# Side-chain swaps in a minibinder against an Actinomycetes DUF2917 protein

Target, a DUF2917 domain-containing protein from Actinomycetes (possibly one domain of it): MPLVAEDFRHPGAARLEEERGVKLKHGDGHVWLTDATELSDCADASNIAIEARTGVFCFKSDTKSGYLTLELPDTFNIWTQDRPVRATLTAEGKSTVVDAPADELTPVGESGDTGLRSALVEIRVTG

Starting minibinder, 88 residues: NKIRENIEKAAEELAEIIEKNKEKAGFDTPTLQFMALLAAKKAKSVKEFKERFERHLLKNRSLFLKDYVEFLIKAVKKIEKKYGGGDQ

This is the structural model for those sequences.
């Protein structure tokens, strides 16, 4: 069971699902989706850039230990700056955990080790 | 700052080369252009820009055509010679 004080519904989740095709669920309030829709607008040190078949999803974190649960179909690349990330993806009913070190491009899902079209279901900032 | 300007020119030229050759990476062309952008933001010299771009590219070389990786390595070396010199 998530911690009550640190388990917030992501603001605007219903609108963002309708407008951008991403289901934003719960987190500790320290990882959130920004308005940026292009990689070039997601280059800040605190950004986590996610590439999916539907577009670019630029997350931000204000802490070294934040998390967000979500469902973002067809995620295939994770870009980290200062914030290393542990990502959980699902494909064909199975979960895979991928560690994305700081300052790297980390291929995942169909671009990663499984080679499967995958949904990103958790972003956890690890450092 | 002339060093910062040269880094930005190097990155811009590399991004243009990637754009002109977009058919070789297709869907991944924005990924490579972003790789150049990020390398430039963190670099303190044109030499470091080249080193950072090469690191990202080579670590992920399996995502791209081998000949295109080799082409981009040659391109960024030429760009370093053009903008780097003894400015370090």
């Amino acid at each position: 069971m998530p911690l009550v004080a640190e388990d917030f519904r992501h603001p605007g989740a219903a609108r963002l699902e309708e407008e951008r095709g991403v289901k934003l669920k719960h987190g500790d309030g320290h990882v959130w989706l920004t308005d940026a829709t292009e990689l070039s607008d997601c280059a800040d040190a605190s950004n986590i850039a996610i590439e999916a078949r539907t577009g670019v999803f630029c997350f931000k974190s204000d802490t070294k230990s934040g998390y967000l649960t979500l469902e973002l179909p067809d995620t295939f690349n994770i870009w980290t700056q200062d914030r290393p990330v542990r990502a959980t993806l699902t494909a064909e009913g199975k979960s895979t955990v991928v560690d994305a070190p700081a300052d790297e491009l980390t291929p995942v899902g169909e671009s990663g080790d499984t080679g499967l079209r995958s949904a990103l279901v958790e972003i956890r900032v690890t450092g | 700052n002339k060093i910062r300007e040269n880094i930005e020119k190097a990155a811009e030229e590399l991004a243009e080369i990637i754009e002109k050759n977009k058919e070789k990476a297709g869907f991944d062309t924005p990924t490579l252009q972003f790789m150049a952008l990020l390398a430039a933001k963190k670099a303190k010299s044109v030499k470091e820009f080249k080193e950072r771009f090469e690191r990202h590219l080579l670590k992920n070389r399996s995502l791209f055509l081998k000949d295109y990786v080799e082409f981009l390595i040659k391109a960024v070396k030429k760009i370093e010679k053009k903008y780097g010199g003894g400015d370090q």

## The site around target W79

The site centred on the target's strands, where W79 offered a broad aromatic surface. On one side lay a target loop carrying L39, S40, C42 and A43. Acidic target residues E51, D82, D103 and E104 bordered the patch, along with the nonpolar L105 and P107.

The starting binder met this surface with two helices. Helix 2 laid T31, F34, M35 and L38 against target W79, while helix 3 ran along target D103 to P107 and paired its basic side chains with the acids there.

All complexes were modelled, so every contact and binding outcome here is a prediction rather than a measurement. Each candidate was made from the best design so far, called the baseline, and compared with it.

## Helices 2 and 3 and the loop before them

The first candidate carried L37Y in helix 2 and was predicted to impair binding severely. Leucine had rested against target S40, whereas tyrosine lay against A43. Binder F34 also moved its contact from target C42 to S40, and binder K42 changed salt-bridge partners from target D82 to D103. The larger ring may have shifted how the helix sat on the target loop. The starting design remained the baseline.

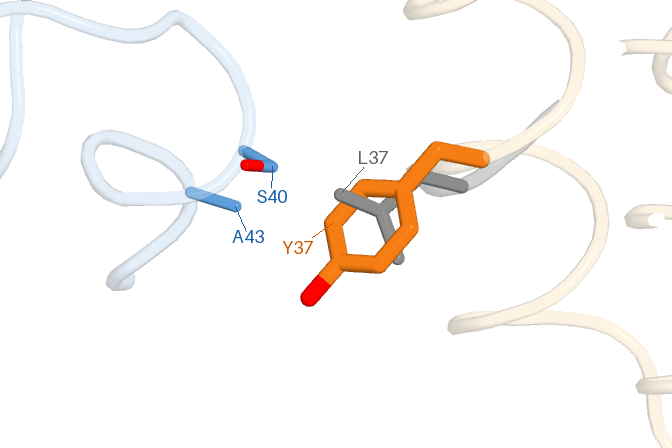
Binder swap L37Y beside target S40 and A43, with the old side chain in gray, the new one in orange and target residues in blue. Each close-up shows one of several predicted models, with close polar atoms joined by dashes; the text goes by what most predictions agree on, which may be fewer bonds.

K59Y, in helix 3, was far inferior by the score and was dropped. Lysine had both touched target E104 and formed a salt bridge with it. Tyrosine kept the contact but had no charge to offer. Binder H56 gained a hydrogen bond to the same glutamate, which apparently did not make up for the lost ion pair.

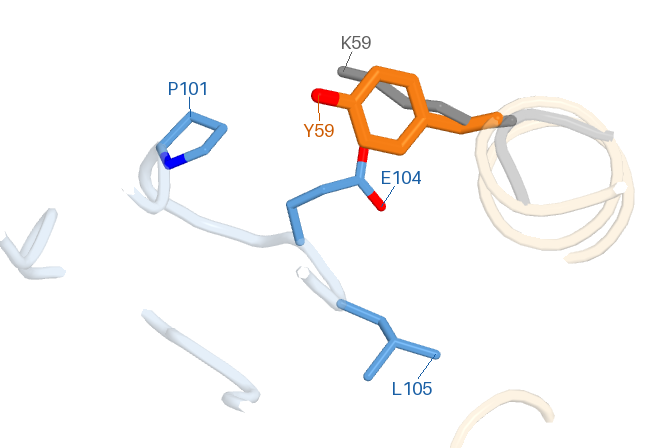
Binder swap K59Y with target P101, E104 and L105.

Pairing F27I, in the loop before helix 2, with R61K in helix 3 left predicted binding about the same. Neither position held a steady contact with the target before or after, consistent with the neutral result. Neither swap was kept.

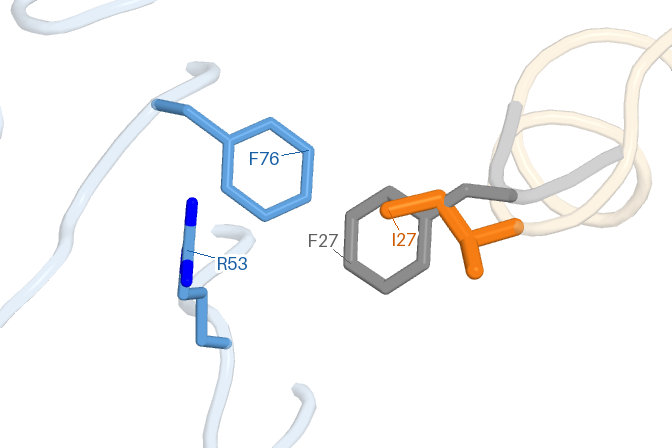
Binder swap F27I with target R53 and F76.

The helix 2 swap T31F was predicted to impair binding greatly. Threonine had made a hydrogen bond to target E51 while sitting against W79. With phenylalanine, the binder could not be placed reliably on the target, so there were no new contacts to read. A bulky ring with no hydroxyl probably suited neither the space nor its polar partner, and T31 stayed.

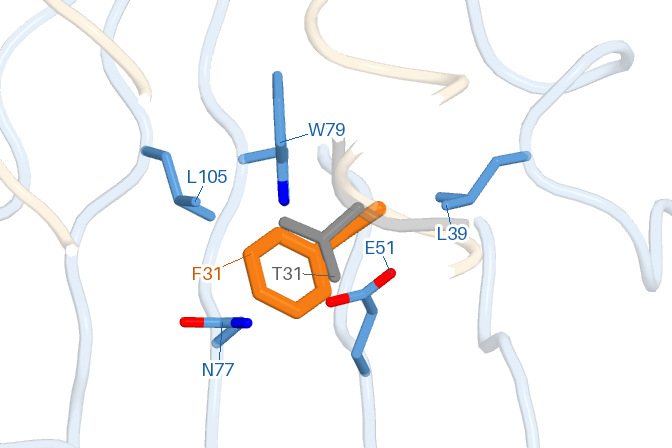
Binder swap T31F among target L39, E51, N77, W79 and L105.

A candidate combining K59R and L63H in helix 3 came out far inferior by the score. Arginine preserved the salt bridge to target E104. Histidine kept leucine's contact with target P107 and added a hydrogen bond to the backbone of S111, while binder K42 gained a salt bridge to target D103. These contacts did not explain the loss, and neither swap could be blamed alone. Both were discarded.

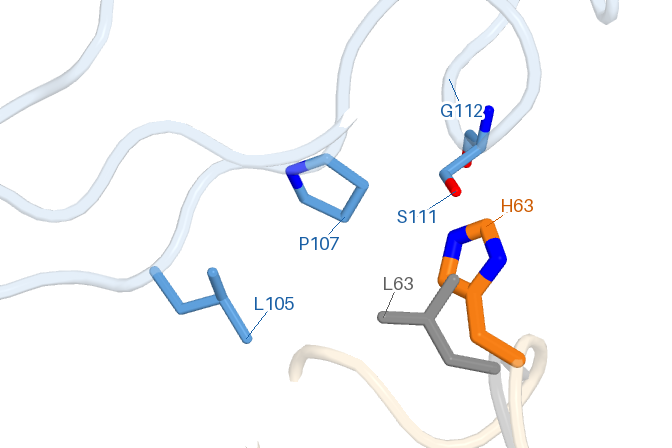
Binder swap L63H near target L105, P107, S111 and G112.

H56N, also in helix 3, was predicted to impair binding. Histidine had lain against target D103; asparagine instead touched E104 and hydrogen-bonded to the backbone of L105. Meanwhile binder R55 lost its salt bridge to target D103, and binder L37 came away from target S40. Those losses may have outweighed the new bond, and the swap was not retained.

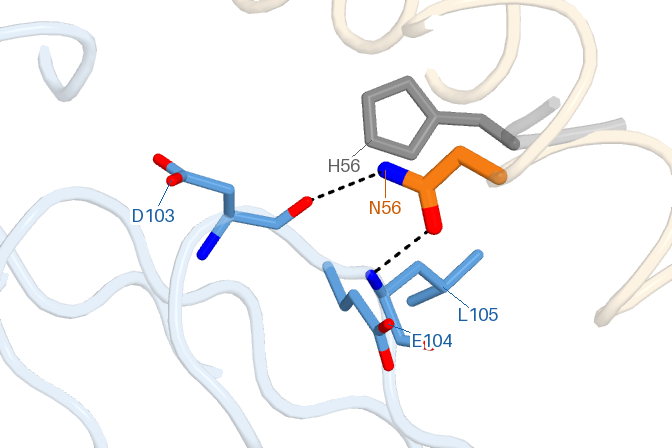
Binder swap H56N with target D103, E104 and L105.

Back in the binder's loop, F27V was about level with the baseline by the score. Like phenylalanine and isoleucine before it, valine found no lasting partner on the target. Position 27 seemed tolerant of smaller hydrophobic side chains in this setting, and the baseline was unchanged.

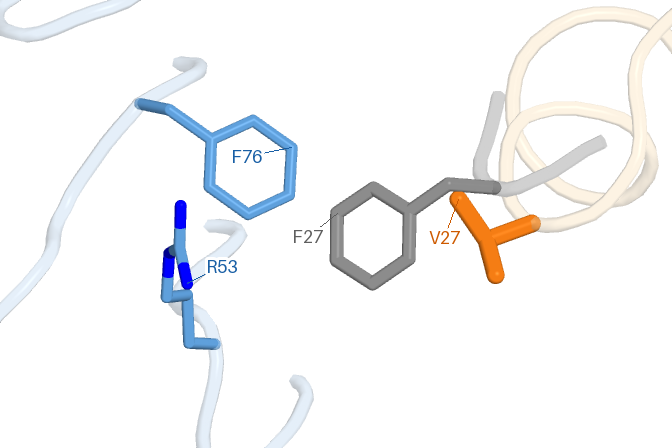
Binder swap F27V with target R53 and F76.

## The face of helix 2 and its helix 3 neighbours

Together, the helix 2 swaps F34Y and L38V were predicted to improve binding. Binder F34 had nestled among target L39, C42, A43 and W79. Tyrosine kept those contacts, reached A49, and formed hydrogen bonds to Q81 and the backbone of C42. At binder position 38, leucine had pressed against target A43, W79 and Q81, which the shorter valine only grazed. Binder L37 also gained contact with target A43.

A plausible reading was that the tyrosine hydroxyl satisfied polar groups at the edge of a nonpolar pocket, with valine perhaps leaving it room. Because the swaps came together, the credit belonged to the pair. Both were carried into the new baseline.

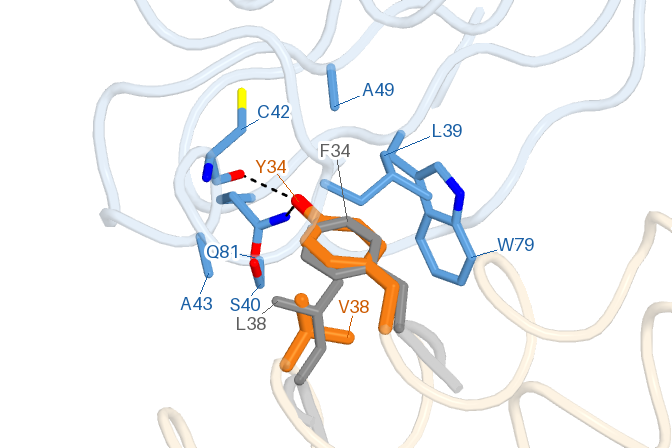
Binder swaps F34Y and L38V among target L39, C42, A43, A49, W79 and Q81.

The next candidate combined the reversion Y34F with H56N and was inferior by the score. Phenylalanine still occupied the pocket, but lost the hydrogen bonds to target C42 and Q81 and the contact with A49. Asparagine gave up histidine's contact with target D103 and only brushed W79, E104 and L105. The result fitted a useful role for the hydroxyl without isolating it, since H56N had already been unfavourable alone. Y34 and H56 stayed.

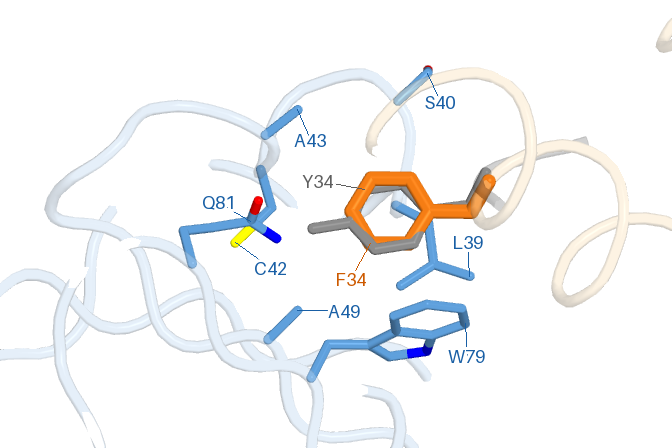
Binder swap Y34F among target L39, C42, A43, A49, W79 and Q81.

With T31H, predicted binding was sharply impaired. Histidine touched target E51 but lacked threonine's hydrogen bond to it and its contact with W79. Further along helix 2, binder L37 and K41 both left target A43, and in helix 3, R55 switched from target D103 to E104. Such scattered changes suggested that the ring had displaced the binder, and the candidate was set aside.

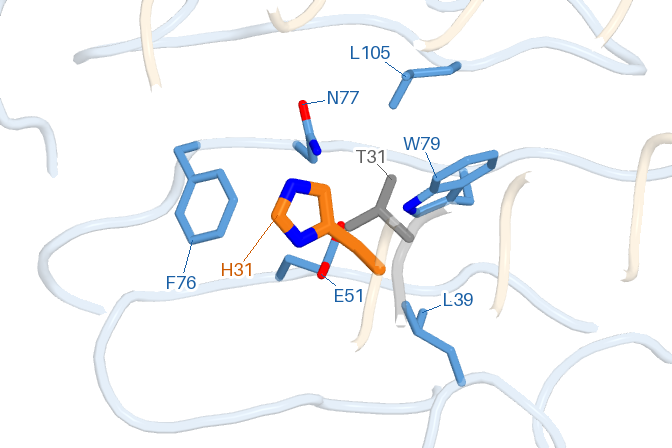
Binder swap T31H with target L39, E51, F76, N77, W79 and L105.

K42Y in helix 2 and R55T in helix 3 gave a candidate far inferior by the score. Binder K42 had formed a salt bridge with target D82 and touched D103; tyrosine exchanged these for a hydrogen bond to Q81. Binder R55 had been paired with target D103, whereas threonine held no steady contact. Removing two positive charges opposite an acidic patch was the likely cost, though their shares could not be separated. Neither swap went forward.

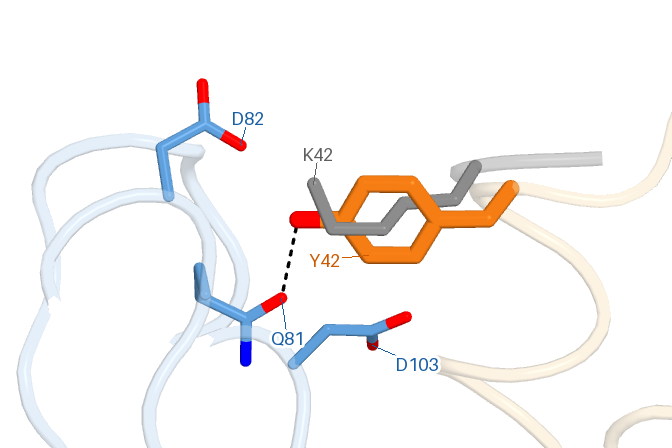
Binder swap K42Y beside target Q81, D82 and D103.

## The binder loop and the surroundings of target W79

D28Y, in the loop before helix 2, was superior by the score. Aspartate had made no steady contact, but tyrosine lay against target F76 and S111 and hydrogen-bonded to S111. Binder T31 added a hydrogen bond to target N77 and a contact with L105, and binder N60 reached target P107. The ring appeared to extend the interface onto an aromatic neighbour, and removing a negative charge near an acidic target may also have helped. Y28 joined Y34 and V38 in the baseline.

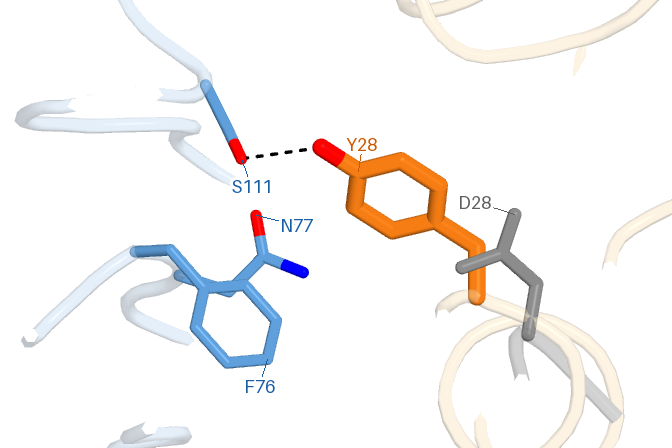
Binder swap D28Y with target F76, N77 and S111.

The helix 3 swap H56M was predicted to impair binding. In this baseline histidine rested on target W79, while methionine had no stable partner. Binder Y34 also lost its contact and backbone hydrogen bond with target C42, and binder T31 left target L105. Although some contacts appeared elsewhere, the flexible chain may have supported the central packing less well than the compact ring. H56 was retained.

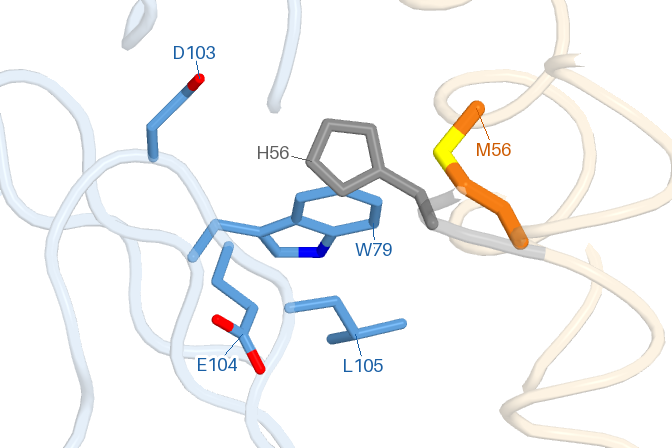
Binder swap H56M near target W79, D103, E104 and L105.

By the score, T31R fell far below the baseline. Arginine formed a salt bridge with target E51 and touched F76 and W79, but gave up threonine's hydrogen bond to N77 and contact with L105. Binder Y28 lost its hydrogen bond to target S111, and binder V38 and N60 parted from target W79 and P107, respectively. An attractive charge pair apparently could not pay for fitting a long side chain here, and the swap was dropped.

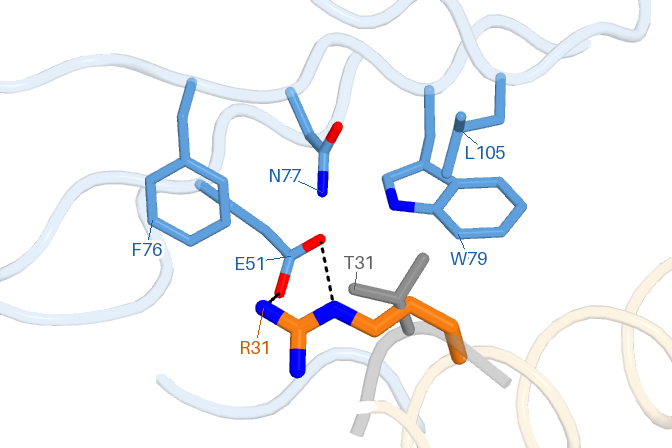
Binder swap T31R among target E51, F76, N77, W79 and L105.

Y34N with K41R, both in helix 2, was predicted to impair binding heavily. Asparagine still touched target L39 and W79 but lost C42, A43, A49 and the tyrosine's hydrogen bonds. Binder V38 also came off target W79. Arginine kept lysine's contact with target A43 and added a hydrogen bond to the backbone of S40. The underfilled pocket seemed the likelier cause, although neither swap was tried alone. The baseline stood.

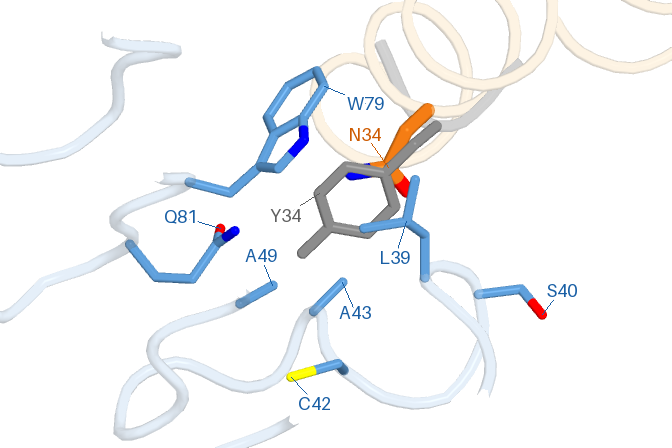
Binder swap Y34N among target L39, C42, A43, A49, W79 and Q81.

On its own, K42L was inferior by the score and was not kept. Leucine could not replace the salt bridge to target D82 and made only glancing contact with D103. With no other contact changing, this was the most direct evidence that positive charge was useful at this position in helix 2, in line with the earlier candidate containing K42Y.

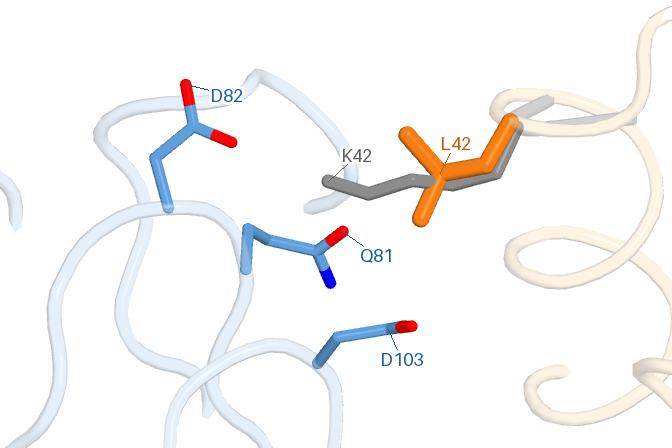
Binder swap K42L beside target Q81, D82 and D103.

T31H, now on the baseline containing Y28, was again predicted to impair binding severely. This time histidine did hydrogen-bond to target E51, and it touched L39, but threonine's links to N77, W79 and L105 were gone. Binder F27 and Y28 both lost contact with target F76, and Y28 lost its hydrogen bond to target S111. A bond to E51 was evidently not enough, which pointed again to side-chain size. T31 remained.

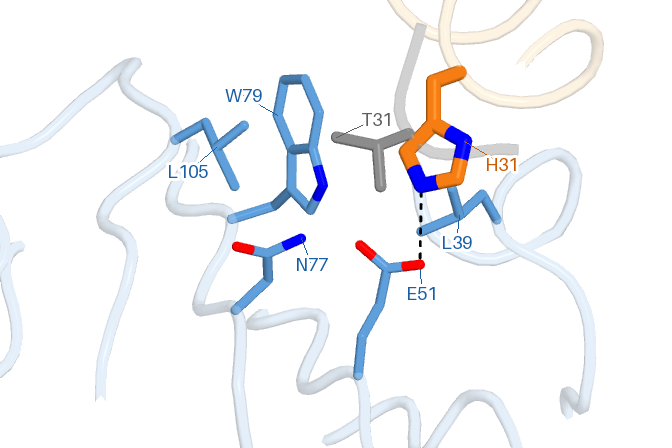
Binder swap T31H with target L39, E51, N77, W79 and L105.

Repeating H56N on this baseline gave a candidate far inferior by the score, and it was discarded. Asparagine touched target W79, as histidine had. Binder T31 lost its own contact with that tryptophan, while binder K42 gained one with target Q81. These modest changes did not account for so large a drop.

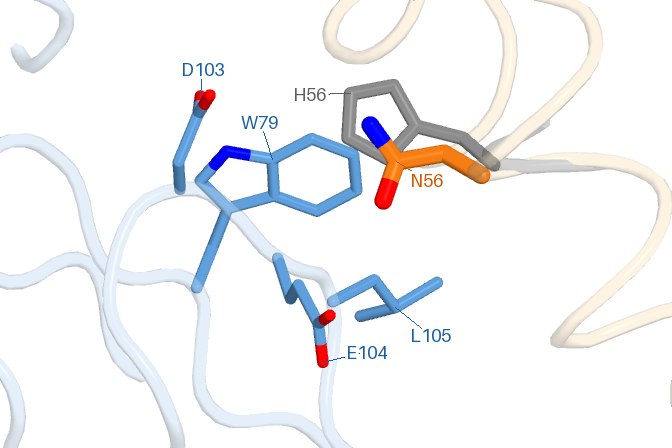
Binder swap H56N near target W79, D103, E104 and L105.

## The whole interface

The best design carried D28Y, F34Y and L38V. It was far superior to the starting design by the score, and its interface was predicted with confidence.

Final minibinder: NKIRENIEKAAEELAEIIEKNKEKAGFYTPTLQYMALVAAKKAKSVKEFKERFERHLLKNRSLFLKDYVEFLIKAVKKIEKKYGGGDQ

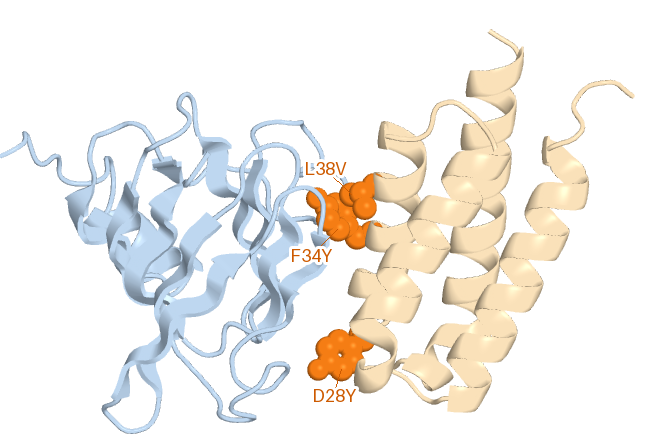
The final complex, with the target in pale blue, the binder in pale orange and the side chains from D28Y, F34Y and L38V as orange spheres.

The predictions favoured a binder that covered target W79 and made hydrogen bonds around it. At binder position 31 they preferred the small, polar threonine, bonded to target E51 and N77. At position 34 they favoured tyrosine, with its ring in the pocket and bonds to target C42 and Q81, accompanied by valine at 38. Tyrosine at binder position 28 extended the interface to target F76 and S111, and was the only gain traced to a single swap.

Along the acidic edge, the predictions favoured keeping binder K42, R55 and K59 opposite target D82, D103 and E104, respectively, although R55 was changed only in a pair. Histidine was preferred at binder position 56, and leucine over tyrosine at 37. Binder M35, R52 and N60 also contacted the target but were never varied. Binder F27 tolerated early swaps, but these were not repeated once it lay against target R53 and F76.

The changes to avoid, by these predictions, were bulky side chains at binder position 31, loss of the ring at 34, asparagine or methionine at 56, and neutral replacements for the lysines in salt bridges. A new hydrogen bond or ion pair was no guarantee of better predicted binding: the favoured candidates added contacts while leaving the existing polar ones in place.